Nanobody replacements against a Caudoviricetes DNA binding protein

The target is a DNA binding protein from unclassified Caudoviricetes: MSEQTPYPQNRRLADARDDILTVHEFLDWCESQDIVLATPDDRDRLVKISEDTVTLVERSFGIDSAAVEAERRAMLESLRRPA

The starting nanobody, numbered sequentially, is: EVQLLESGGGLVQPGGSLRLSCAASGRISYDQNLGWFRQAPGKGREFVATISWSSGNPYYGDSVKGRFTISRDNSKNTAYLQMNSLRAEDTAVYYCAAIDFDVDDSDDLEDNIYWGQGTQVTVSS

Nothing here has been made or tested; structures and outcomes alike are computed.

Problem: Binder Y59 lies against target R73, L76 and E77 and hydrogen-bonds to E77 and R80; binder I113 grazes target L79. Is Y59R+I113K favourable or unfavourable for binding?

Solution: Strongly unfavourable, by prediction. No reliable pose emerges; added positive charge may repel the target's arginines.

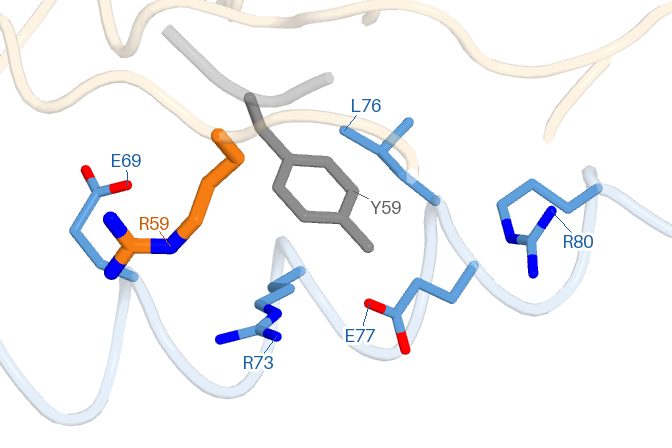
Y59R near target R73, L76, E77 and R80, with the old side chain gray, the new orange and target residues blue. Only one of the repeated predictions is pictured each time, with dashes for its possible hydrogen bonds; a bond that most other predictions lack is treated as absent in the text.

Problem: Binder S54 brushes target V54, and binder S55 has no steady partner. Verdict on S54G+S55R?

Solution: Predicted beneficial, so this becomes the current lead. R55 forms salt bridges with target D52 and E58, touches V54 and hydrogen-bonds to T55. Arginine probably suits this acidic patch, though the glycine may contribute.

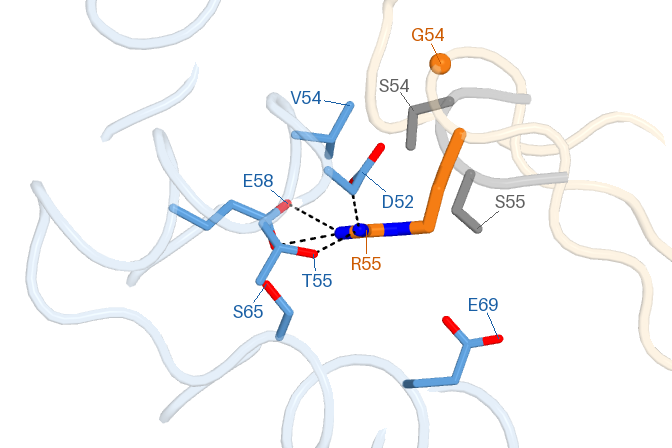
S54G+S55R near target D52, V54, T55 and E58.

Problem: Binder F101 contacts target R72, M75 and L76, its backbone bonding to N10. Binder D102 pairs with target R11 and touches A14. What happens with F101R+D102E?

Solution: Predicted binding deteriorates sharply, without a dependable pose. Arginine plausibly fits poorly on a hydrophobic patch beside target R72.

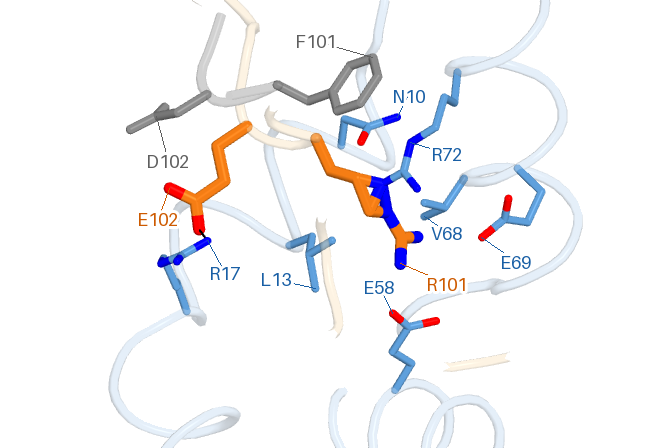
F101R+D102E near target N10, R17 and R72.

Problem: Binder Y30 touches target I20 and H24; binder S106 touches target M75 and hydrogen-bonds to S78. Should I worry about Y30L+S106P?

Solution: No, predicted binding improves, and both replacements join the current lead. L30 retains target H24, while P106 rests against target Y7, M75 and S78. Proline may add nonpolar contact and stiffen CDR3, but its effect is not isolated.

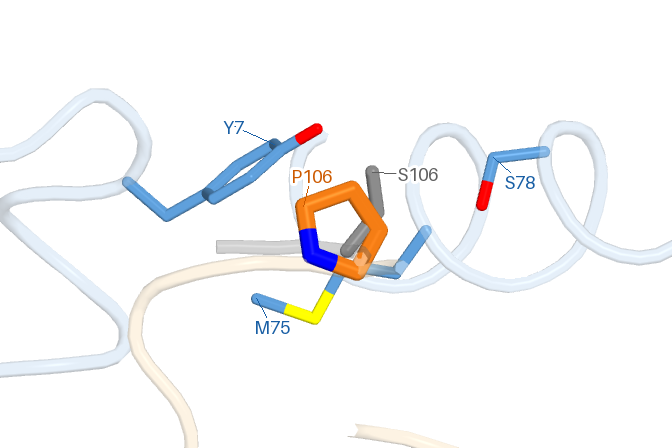
S106P near target Y7, M75 and S78.

Problem: Binder L30 touches target H24, and binder E110 touches target L79. Classify L30F+E110R as affinity-enhancing, affinity-reducing or neutral.

Solution: Predicted neutral, so the current lead stands. F30 adds target L13, I20 and L21, and R110 bonds to the target backbone at L79 and R81. These extra contacts bring no evident gain.

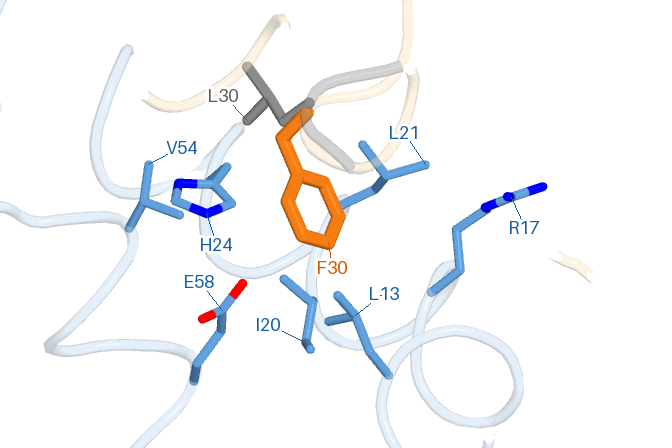
L30F near target L13, I20, L21 and H24.

Problem: Binder D31 pairs with target R17, touches L13 and bonds through its backbone to R72. Binder R55 pairs with target E58 and E69 and touches V54. Is D31N+R55S worth synthesizing for tighter binding?

Solution: No, it is predicted to bind far worse. N31 and S55 hydrogen-bond to target R72 and E69 respectively, probably poor compensation for the lost salt bridges.

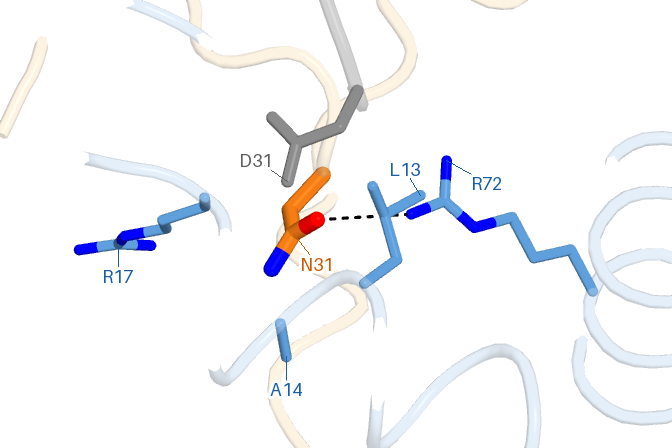
D31N near target A14, R17 and R72.

Problem: Binder S29 lacks a steady contact, and binder D104 pairs with target R11. Is S29D+D104L favourable or unfavourable?

Solution: Predicted unfavourable. D29 gains a salt bridge to target R17, but L104 hardly reaches target R11. The lost pairing may matter more, since R17 already has acidic partners.

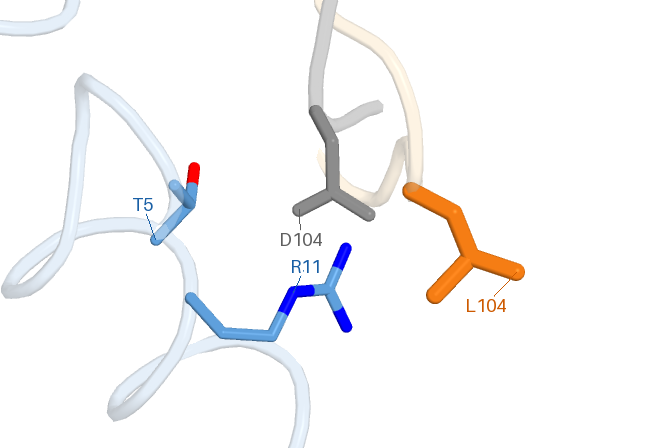
D104L near target T5 and R11.

Problem: Binder N57 skims target E69, while binder D102 engages target R11 and A14. Verdict on N57H+D102Y?

Solution: Predicted to be very detrimental. H57 hydrogen-bonds to target E69, and Y102 lies against target A14 and R17. Losing the charge pair with R11 likely outweighs both.

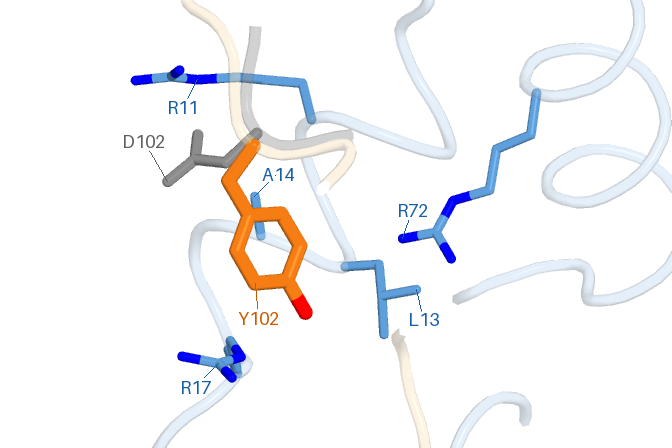
D102Y near target R11, A14 and R17.

Problem: Binder F101 covers target R72, M75 and L76, and binder D102 pairs with target R11. What happens with F101L+D102E?

Solution: Modelled binding deteriorates greatly. L101 loses target M75, and E102 switches from target R11 to R17. Side-chain shape may matter here even when hydrophobicity and charge are preserved.

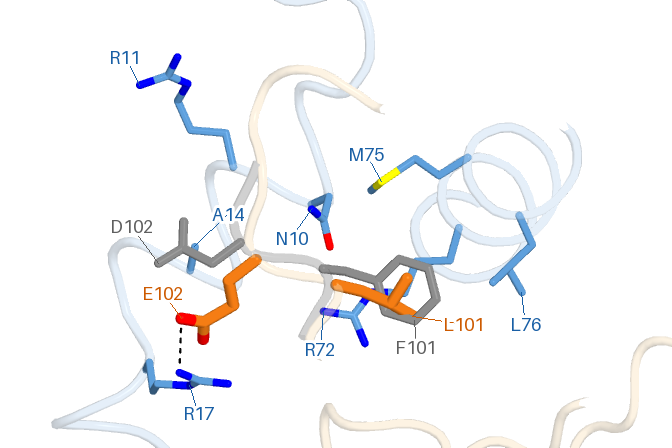
F101L+D102E near target R11, R17, R72 and M75.

Problem: Binder V103 touches target M75, and binder E110 touches target L79. Should I worry about V103E+E110F?

Solution: Yes, binding is predicted to worsen. F110 keeps target L79, but E103 leaves target M75 and only grazes R11. Binder D102 also loses target R11 and A14, suggesting a disturbed loop.

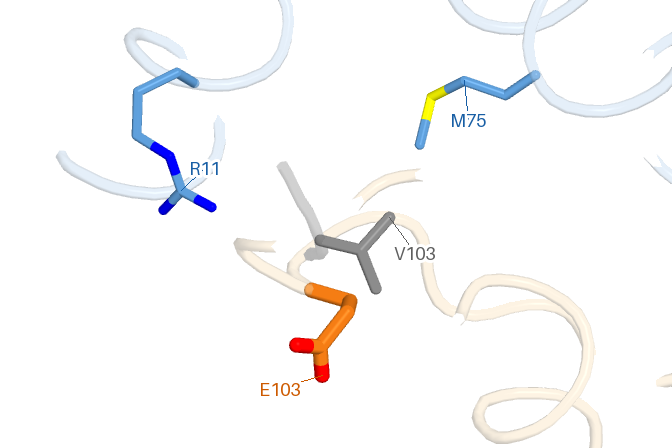
V103E near target R11 and M75.

Problem: Binder N57 scarcely meets target E69, and binder E110 rests on target L79. How would you classify the affinity effect of N57D+E110L?

Solution: Predicted affinity-enhancing, making this the current lead. L110 gives target L79 a hydrophobic partner, and binder D62 gains a salt bridge to target R80. These may offset placing D57 near the like-charged target E69.

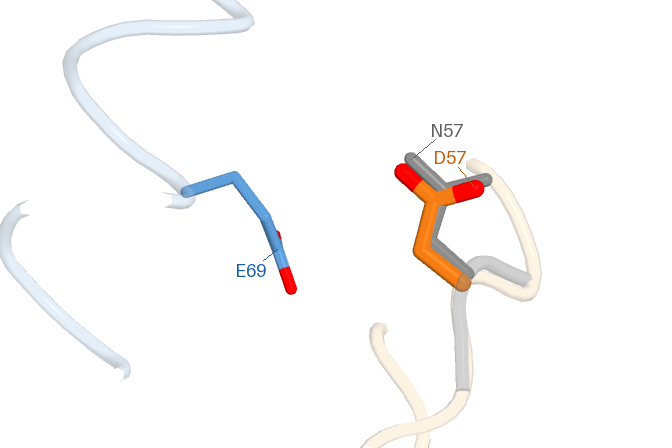
N57D near target E69.

Problem: Binder D31 engages target L13, R17 and R72, while binder D57 sits near target E69. Is D31S+D57F worth making for tighter binding?

Solution: No, weaker binding is expected. F57 lies against target E69, removing the like-charge pairing, but S31 loses the salt bridge to target R17, probably the greater cost.

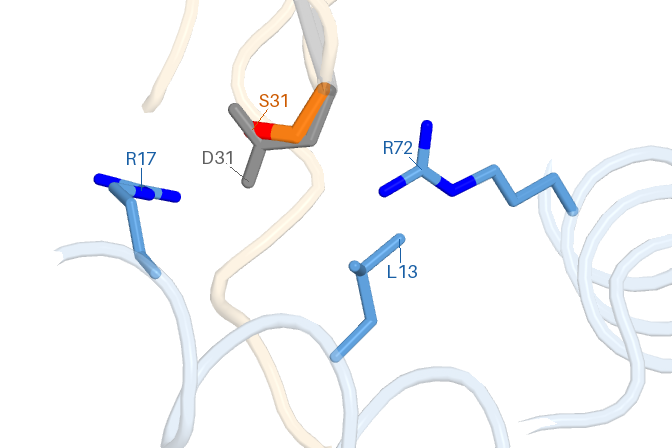
D31S near target L13, R17 and R72.

Problem: Binder D31 and D102 pair with target R17 and R11 respectively. Is D31P+D102E favourable or unfavourable?

Solution: Highly unfavourable in the prediction. P31 touches only target L21, and E102 again trades target R11 for R17. Losing both original salt bridges, plus the backbone bond to target R72, is the likely cause.

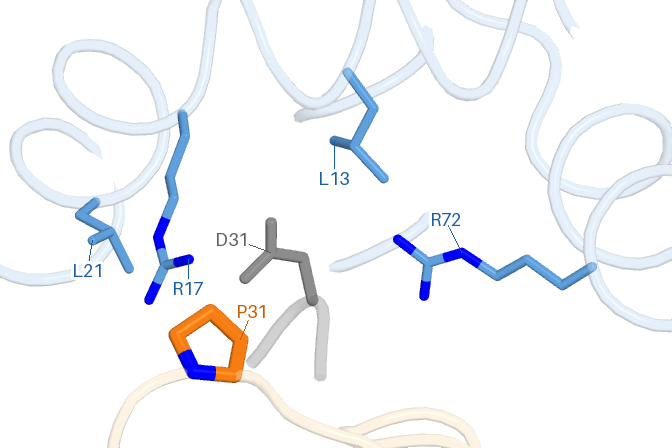
D31P near target R17, L21 and R72.

Problem: Binder F101 contacts target N10, R72 and L76; binder D102 contacts target R11 and A14. Verdict on F101Y+D102S?

Solution: Predicted detrimental. Y101 loses target L76, and S102 hydrogen-bonds to target R17 instead of pairing with R11. Both the more polar ring and the missing charge may contribute.

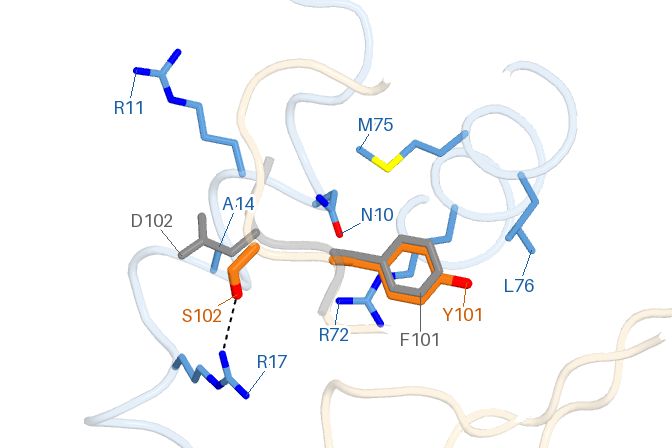
F101Y+D102S near target R11, R17, R72 and L76.

Problem: Binder R27 grazes target L21, and binder P106 lies on target Y7 and M75. What happens with R27Q+P106A?

Solution: Predicted binding stays about level, and the current lead remains. Q27 has no steady partner, while A106 keeps both target contacts, suggesting that a small nonpolar residue suffices.

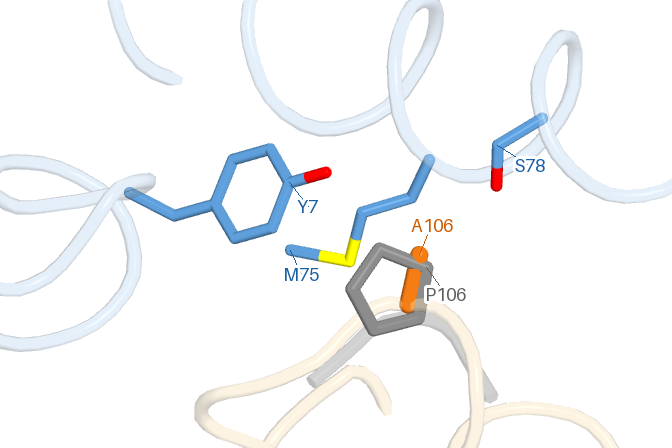
P106A near target Y7, M75 and S78.

Problem: Binder N33 brushes target R72, while binder F101 rests on target R72 and L76. Should I worry about N33D+F101L?

Solution: Yes, predicted binding is much worse, although D33 pairs with target R72 and L101 keeps the old contacts. Binder D31 loses its backbone bond to R72; this, or the missing aromatic ring, may be responsible.

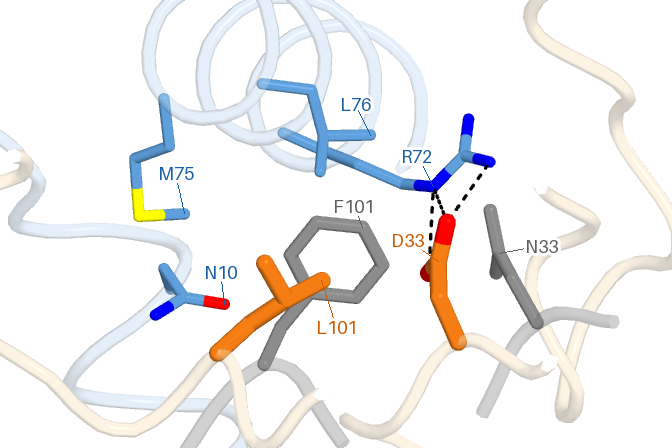
N33D+F101L near target N10, R72 and L76.

Problem: Binder G54 skims target V54, and binder P106 touches target Y7 and M75. Classify the affinity effect of G54L+P106I.

Solution: Predicted strongly affinity-reducing. L54 meets target H24 and V54, and I106 adds target S78. However, binder L30 leaves target H24, and binder D31 loses target L13 and R72, suggesting that added bulk displaces CDR1.

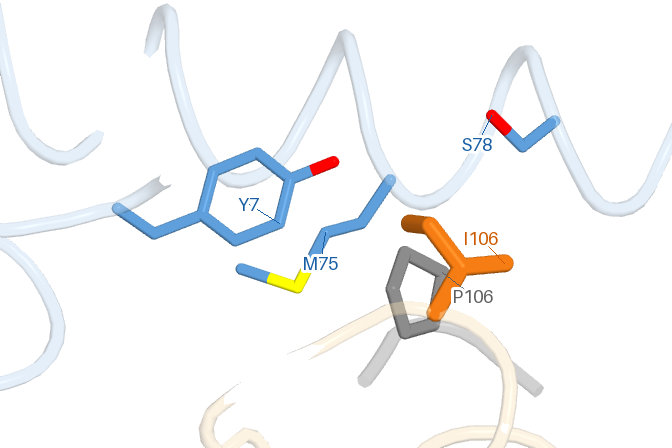
P106I near target Y7, M75 and S78.

Problem: Binder F101 meets target N10, R72 and L76, and binder D102 meets target R11 and A14. Is F101K+D102W worth synthesizing for tighter binding?

Solution: No, computed binding is far worse. The pose shifts, with K101 pairing with target E58 and W102 lying on target L13, R17, I20 and L21. The original pair probably holds CDR3 in place.

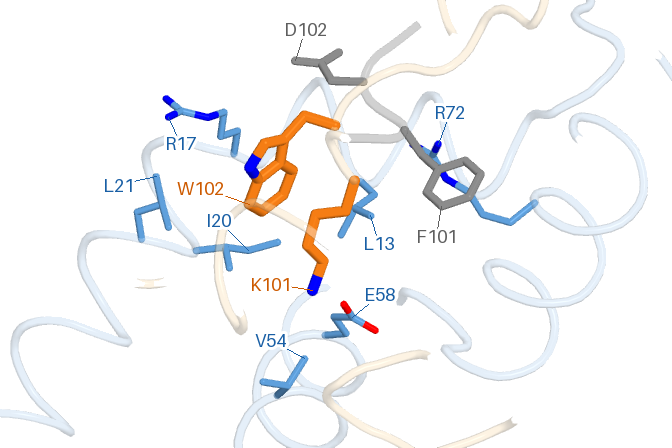
F101K+D102W near target L13, R17, L21 and E58, with the old binder laid onto the new pose.

The best design carries Y30L+S54G+S55R+N57D+S106P+E110L and is predicted to bind far better than the start, with a confidently modelled interface: EVQLLESGGGLVQPGGSLRLSCAASGRISLDQNLGWFRQAPGKGREFVATISWGRGDPYYGDSVKGRFTISRDNSKNTAYLQMNSLRAEDTAVYYCAAIDFDVDDPDDLLDNIYWGQGTQVTVSS

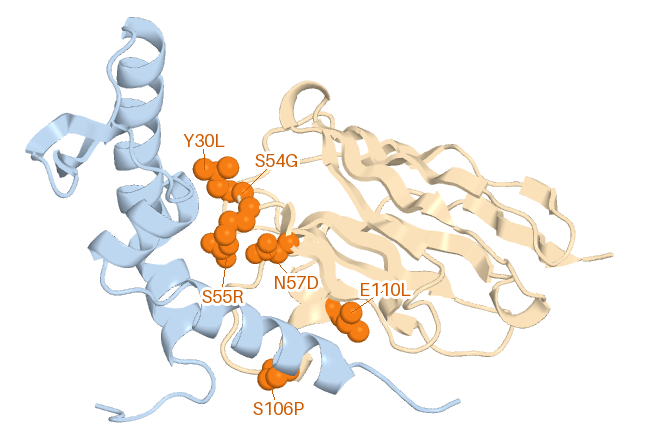
The final complex, target pale blue and binder pale orange, with changed side chains as orange spheres.

The predictions favour aspartates at binder positions 31 and 100 facing target R17, and at 102 and 104 facing target R11, with binder F101 against target R72 and L76. They also favour arginine at binder 55 beside target E58, a small residue at 106 against target Y7 and M75, and leucine at 110 against target L79. Binder F37, F47 and Y59 cover target L76 and L79, while binder D62 pairs with target R80.

Because replacements come in pairs, these individual preferences remain inferences. The predictions argue against replacing binder D31, F101 or D102, even conservatively, against adding positive charge at 59 and 113 together, and against enlarging 54 and 106 together.